# Fitting a minibinder to an SKP1 component POZ domain protein

The surface covered by this binder is a largely hydrophobic stretch of helices and loops, rich in methionines, leucines and aromatic rings. It belongs to an SKP1 component POZ domain-containing protein from Papaver atlanticum, and the sequence shown may be a single domain of that protein. Every structure and outcome here comes from computational prediction, and none from an assay.

Target sequence: MSAAPAKMITLNSSDEESFVIEESIALQSKTLEHMITDKEIDENTIIYLTKYIRGNTLAKVIAYLNKHGEAEIGNEDKKIWGAQFMKFDVRTNTKLLFDMSMAAYFLNIKGLMDLKDKK

Starting minibinder, 88 residues: MTVKELLDAYAKELDKSPDIIFDGVESEEELDEKLDKFFDILFSMLKFFAESELGATDEDIEQLKKDMEKLKKRIRKKLLKKLKKKNN

The binder's first helix lies against target T94, L97, F98 and S101, and its second meets target Y52, M102 and Y105. The third runs from target Y105 toward M86, F88 and V90. Each design alters the running best, initially the starting sequence, and is compared with it. All swaps are in the binder.

## Along the third helix

The first design swaps F to I at position 38, in the third helix, and ranks about level with the start. F38 rests against target M102 and Y105, whereas the smaller isoleucine keeps only Y105. An aromatic ring appears dispensable here, but the swap is not kept.

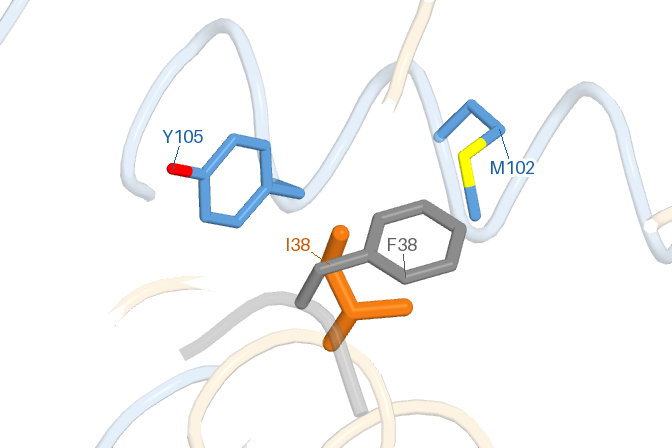
F to I at position 38 beside target M102 and Y105, with the old side chain gray, the new one orange and target residues blue. The close-ups each come from a single predicted structure, whose polar contacts are dashed; some don't hold up in repeat predictions, and the text doesn't count them.

Combining I to L at position 21, in the second helix, with F to W at position 49, in the third, is predicted to be neutral. L21 settles against target Y105, which isoleucine only grazes. W49 donates a hydrogen bond to the backbone of target M86 but gives up phenylalanine's contact with target V90. The gains and loss may offset each other, and the start remains the running best.

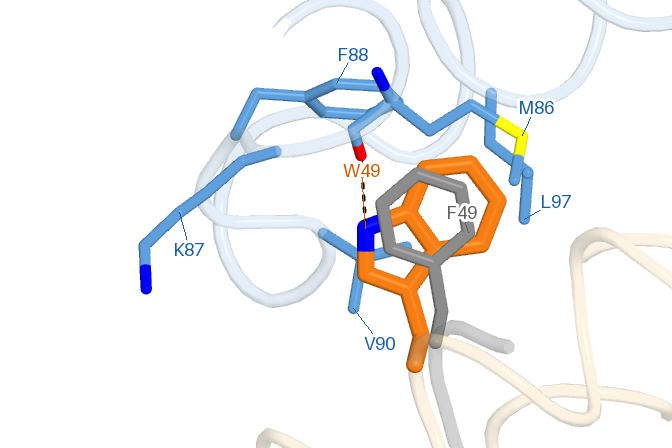
F to W at position 49, with target M86, F88, V90 and L97.

With F to L at position 38, predicted affinity is essentially unchanged. Leucine touches both target M102 and Y105, as phenylalanine does, which again suggests that an aliphatic side chain can serve. F38 stays.

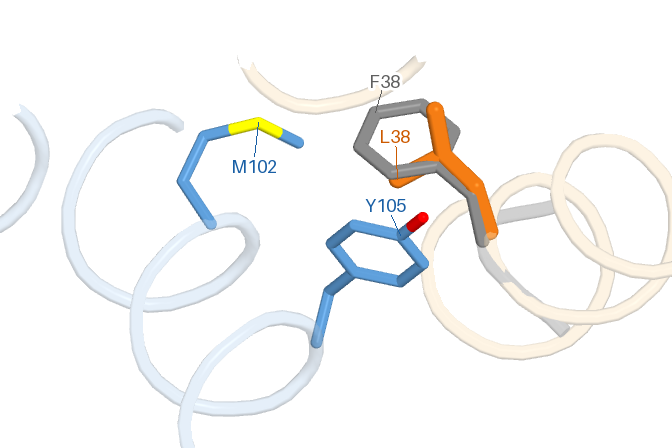
F to L at position 38, with target M102 and Y105.

The next design makes two swaps in the third helix, M to F at position 45 and F to N at position 49. It ranks higher and becomes the running best. F45 retains methionine's contacts with target M86, L97, M100 and S101 and adds F85, F88 and A104. N49 trades much of the old ring's hydrophobic contact for hydrogen bonds to the backbone of target M86 and F88.

A plausible reading is that the ring fills a hydrophobic hollow while the amide satisfies the backbone beside it. Neither swap is tested alone, so the credit belongs to the pair.

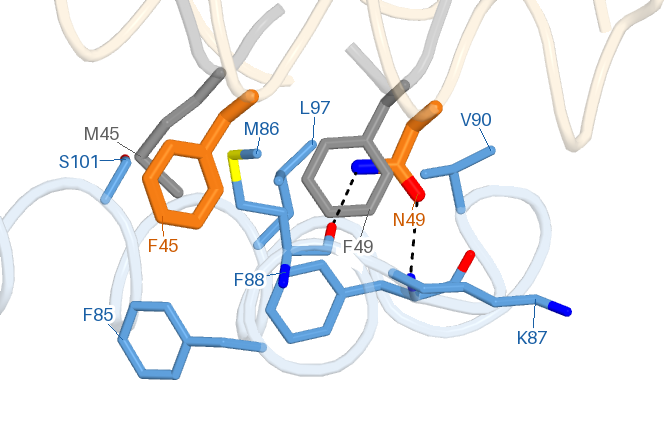
M to F at position 45 and F to N at position 49, with target F85, M86, F88, V90 and L97.

## The first helix and the patch around target M86

Swapping Y to F at position 10, in the first helix, leaves the ranking about where it is. The ring still lies against target L97 and F98, but without its hydroxyl it loses the hydrogen bond to target S101. That bond seems to contribute little. The running best keeps Y10.

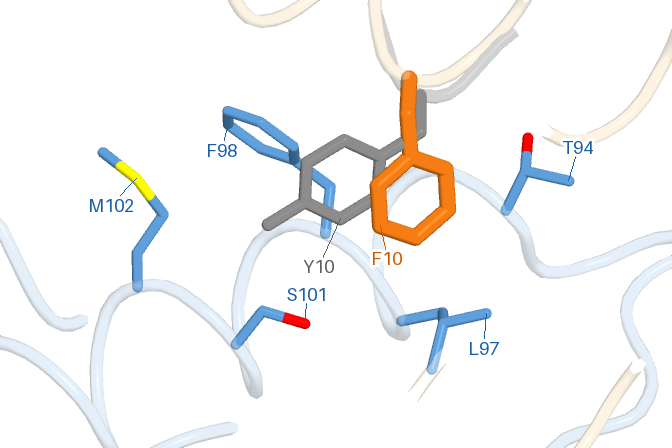
Y to F at position 10, with target L97, F98 and S101.

I to L at position 21 returns, now with F to L at position 48 in the third helix, and the pair is expected to enhance affinity. L21 again meets target Y105. L48 keeps phenylalanine's contacts with target A83, M86 and K87 and also reaches L115 and D117, while binder F45 gains target L115 too.

Leucine may let this part of the helix sit closer to the target loop containing L115. The earlier neutral design with L21 hints that position 48 matters more, though it does not isolate the effect. Both swaps are carried forward.

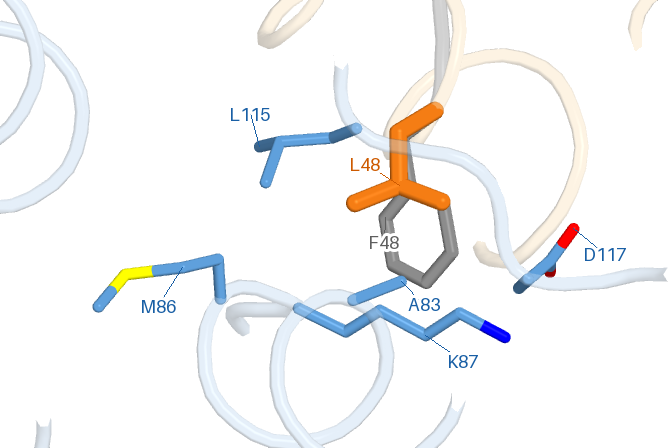
F to L at position 48, with target A83, M86, K87, L115 and D117.

L to A at position 42, also in the third helix, is predicted to be beneficial and joins the running best. Neither side chain makes lasting contact with the target, although binder I20 regains a contact with target F106. The smaller residue might let the binder's helices settle differently, but the contacts do not explain the gain.

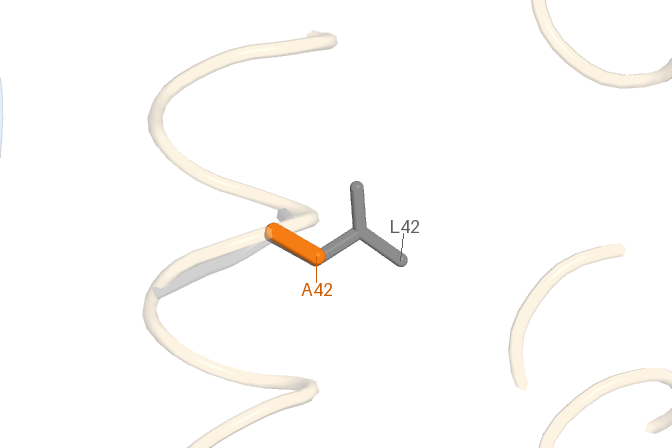
L to A at position 42, with no target residue near enough to be drawn.

Predicted affinity is far lower with L to I at position 48 and N to R at position 49. Of leucine's target partners, I48 keeps only M86. R49 preserves the backbone hydrogen bonds to target M86 and F88, but binder S44 loses its bond to the backbone of target L115. Isoleucine branches close to the main chain and may fit poorly, though the long, charged arginine could share the blame. Both swaps are dropped.

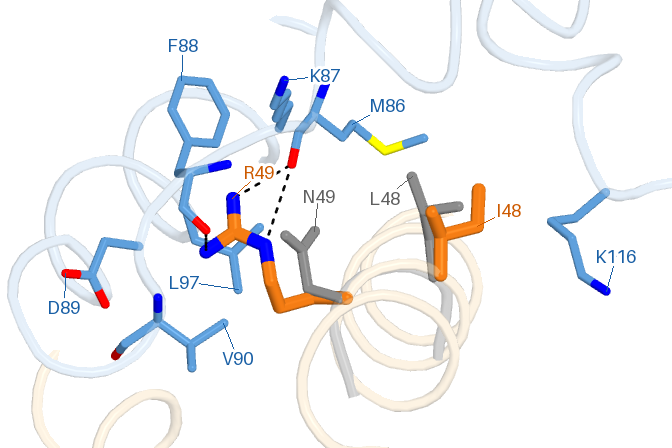
L to I at position 48 and N to R at position 49, with target M86, F88 and V90.

## The middle of the interface

A design with Y to F at position 10 and I to F at position 41 ranks far lower and is set aside. F10 again lacks the hydrogen bond to target S101. In the third helix, F41 keeps isoleucine's contacts with target A104, Y105 and M113 but loses S101. Nearby, binder K37 and S44 lose their hydrogen bonds to target N108 and L115. Since F10 alone is neutral in an earlier background, the bulkier ring at 41 is the likelier cause.

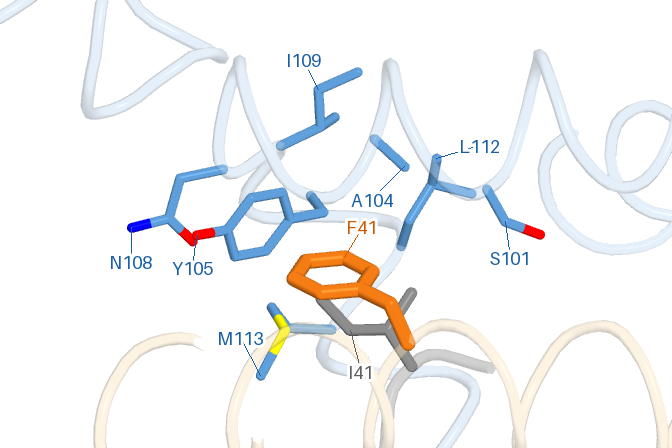
I to F at position 41, with target S101, A104, Y105 and M113.

Together, L to A at position 14, in the first helix, and F to Y at position 45 are predicted to be deleterious. A14 still touches target F98, with less side chain to offer. Y45 adds a hydrogen bond to the backbone of target L112 and contact with F88, but loses A104. Burying a hydroxyl may cost more than the bond returns, or the trimmed leucine may be responsible. Neither is kept.

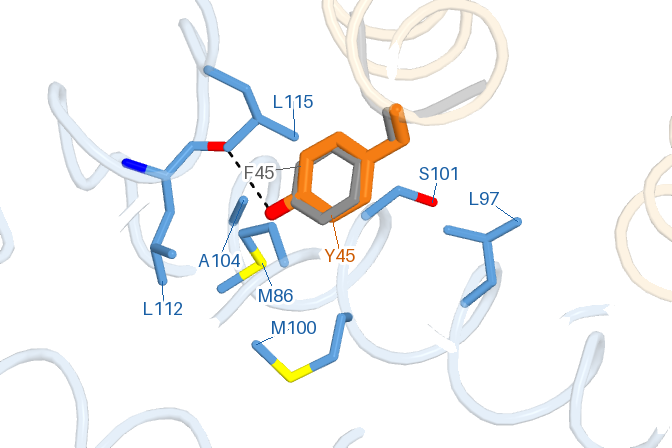
F to Y at position 45, with target M86, L97, M100, L112 and L115.

On its own, F to K at position 45 is expected to reduce affinity sharply. Lysine also bonds to the backbone of target L112, but of the ring's partners it keeps only M86, losing L97, M100, S101, A104 and L115. A charged amine is a poor match for such oily surroundings, and this single swap is direct evidence that the model favors hydrophobic bulk here. F45 stays.

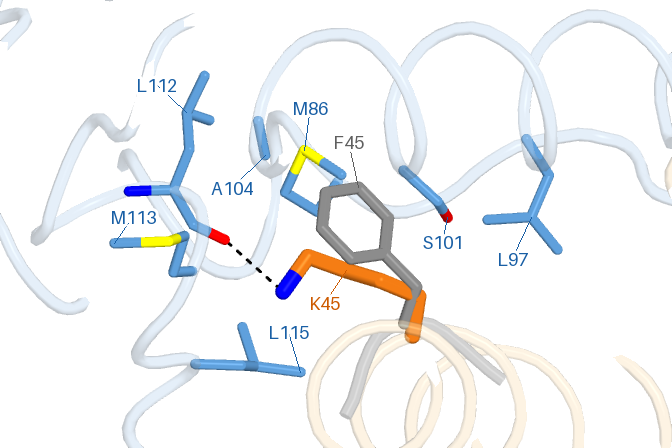
F to K at position 45, with target M86, L97, L112 and L115.

## The flanks of the interface

The design with D to N at position 23 and L to F at position 48 ranks far below the running best. D23, in the loop after the second helix, hydrogen bonds to target Y52, whereas the uncharged asparagine finds no regular partner. F48 loses target L115 and D117, and binder S44 and F45 lose their hold on target L115. Either disruption could contribute, and both swaps are discarded.

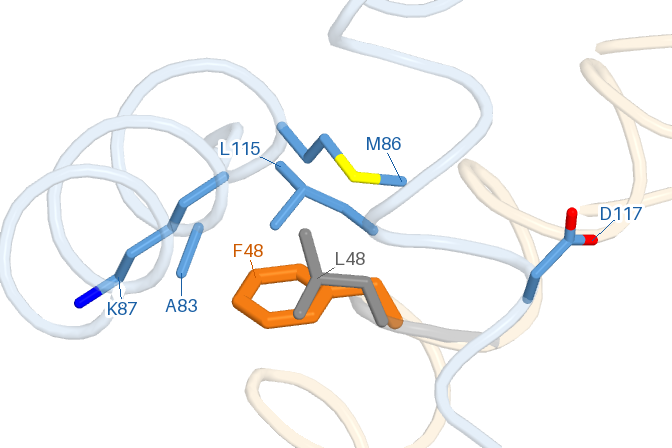
L to F at position 48, with target A83, M86, K87, L115 and D117.

Predicted affinity is lower after swapping I to S at position 20, in the second helix, and L to F at position 54, in the third. I20 spans target Y52, M102 and F106, while the small, polar serine touches only Y52. F54 adds target R91 to leucine's contact with V90. The lost hydrophobic contact at 20 may outweigh that addition, and the pair is not retained.

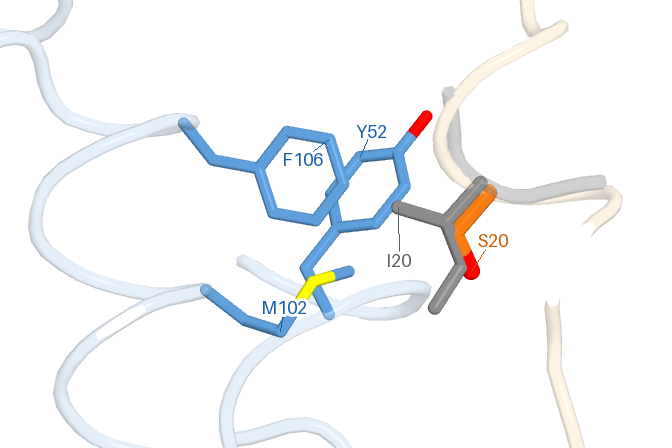
I to S at position 20, with target Y52, M102 and F106.

L to F at position 6, in the first helix, together with L to V at position 48 is predicted to be strongly deleterious. F6 keeps target V90 and adds L97. V48, like isoleucine before it, holds only target M86, and binder S44 and F45 again part from target L115. The repeated pattern suggests that β-branched residues fit 48 poorly, though F6 is not cleared. The running best is unchanged.

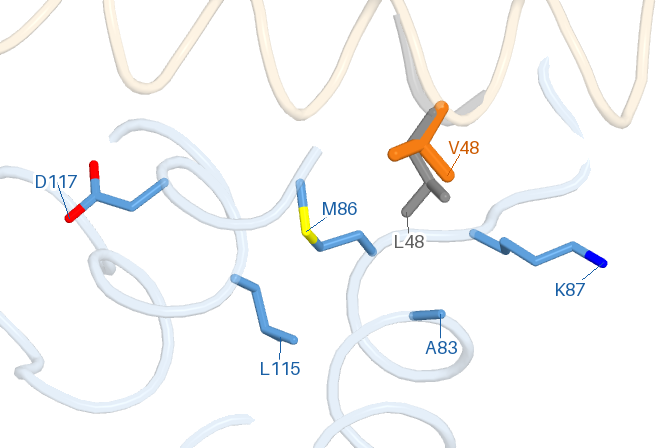
L to V at position 48, with target A83, M86, K87, L115 and D117.

E to M at position 53, in the third helix, makes no appreciable difference to the ranking. Both side chains lie against target F88, so the negative charge seems unnecessary and a more hydrophobic chain no better. E53 remains.

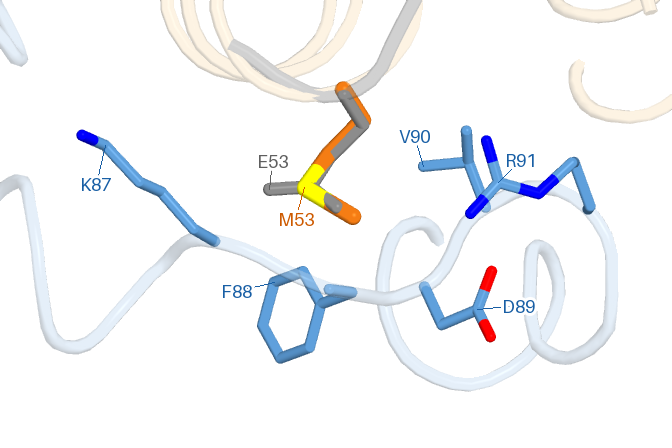
E to M at position 53, with target K87, F88 and V90.

## Around target F98, M102 and Y52

Swapping Y to W at position 10 and F to D at position 38 gives a far lower predicted affinity. W10 retains both the contact with target F98 and the hydrogen bond to target S101. D38 still touches target M102 and Y105, but sets a charge where phenylalanine, leucine and isoleucine are all tolerated. Further along, binder F45 and L48 lose target L115. The aspartate is a reasonable suspect, although the larger tryptophan may also shift the binder. Neither is adopted.

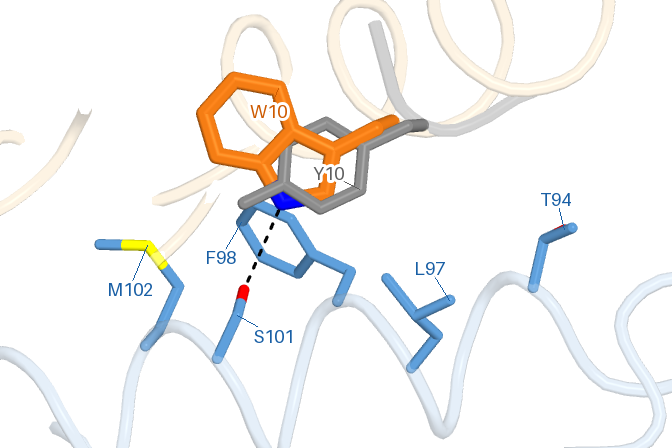
Y to W at position 10, with target L97, F98 and S101.

L to N at position 6 with I to N at position 20 is expected to reduce affinity greatly. N6 touches target T94 in place of V90. N20 only brushes target K51 and Y52, leaving M102 and F106, and binder D23 loses its bond to target Y52. Both swaps replace a hydrophobic anchor with a polar amide, which probably loosens the first two helices against the target. L6 and I20 are retained.

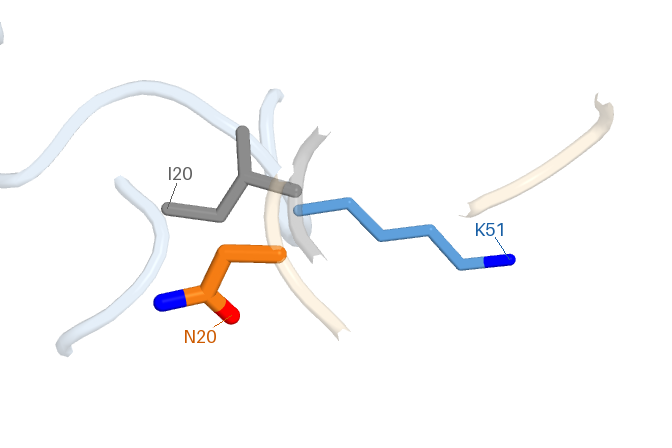
I to N at position 20 near target K51, with the old binder superimposed on the new pose.

## Beside the target loop from K87 to V90

Pairing L to F at position 48 with E to V at position 53 ranks far lower. F48 once more misses target L115 and D117, and the bond from binder S44 to target L115 disappears. V53 contacts target K87 and V90 instead of F88. The losses at target L115 echo the earlier return to phenylalanine, pointing toward position 48, though valine may add a cost. Both swaps are dropped.

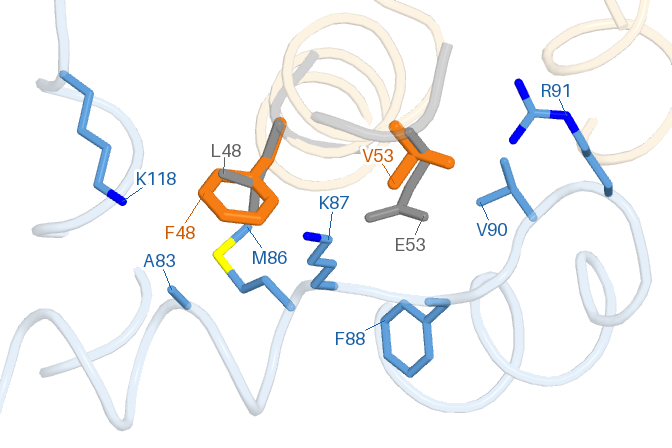
L to F at position 48 and E to V at position 53, with target M86, K87, F88 and V90.

K to F at position 34, in the third helix, and N to Q at position 49 are predicted to be highly deleterious together. F34 lies against target Y105, which lysine hardly reaches, while binder L21 loses that contact. Q49, one methylene longer than asparagine, keeps the backbone bond to target M86 but loses the one to F88. Competition for target Y105 and a mismatched amide are both plausible causes. Neither swap is kept.

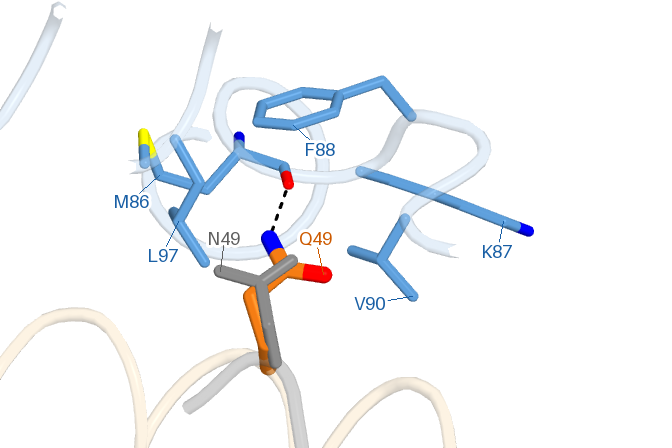
N to Q at position 49, with target M86, F88, V90 and L97.

## What this target wants from a binder

The overall best design carries I to L at position 21, L to A at 42, M to F at 45, F to L at 48 and F to N at 49. It ranks far higher than the start, and its interface is predicted with confidence.

Final sequence: MTVKELLDAYAKELDKSPDILFDGVESEEELDEKLDKFFDIAFSFLKLNAESELGATDEDIEQLKKDMEKLKKRIRKKLLKKLKKKNN

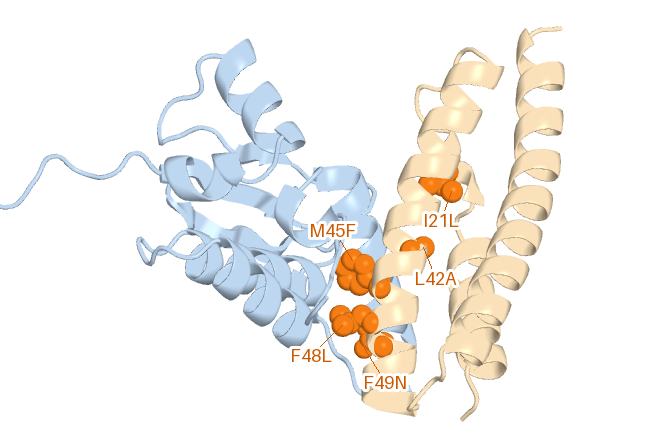
The whole final complex, with the target pale blue, the binder pale orange and side chains that differ from the start as orange spheres.

The predictions favor an interface centered on the binder's third helix. They prefer phenylalanine at 45, among target M86, L97, M100, A104 and L115, and leucine at 48, reaching from target A83 to L115 and D117. Beside these, asparagine at 49 bonds to the backbone of target M86 and F88. Isoleucine suits 41, and alanine is favored over leucine at 42 for reasons that remain unclear.

Around that center, the predictions favor keeping hydrophobic residues at binder positions 6, 14, 20 and 38, and D23 beside target Y52. Position 38 accepts F, L or I, position 10 accepts Y or F, and position 53 accepts E or M.

The clearest thing to avoid is lysine at 45. Designs with tyrosine at 45, a ring at 41, a charge at 38, a polar residue at 20, arginine or glutamine at 49, or F, I or V in place of L48 also rank lower, though each carries a second swap. Many of the weakest predictions lose the binder's hold on target L115, so contacts there are worth preserving, and a new contact elsewhere is no guarantee of higher predicted affinity.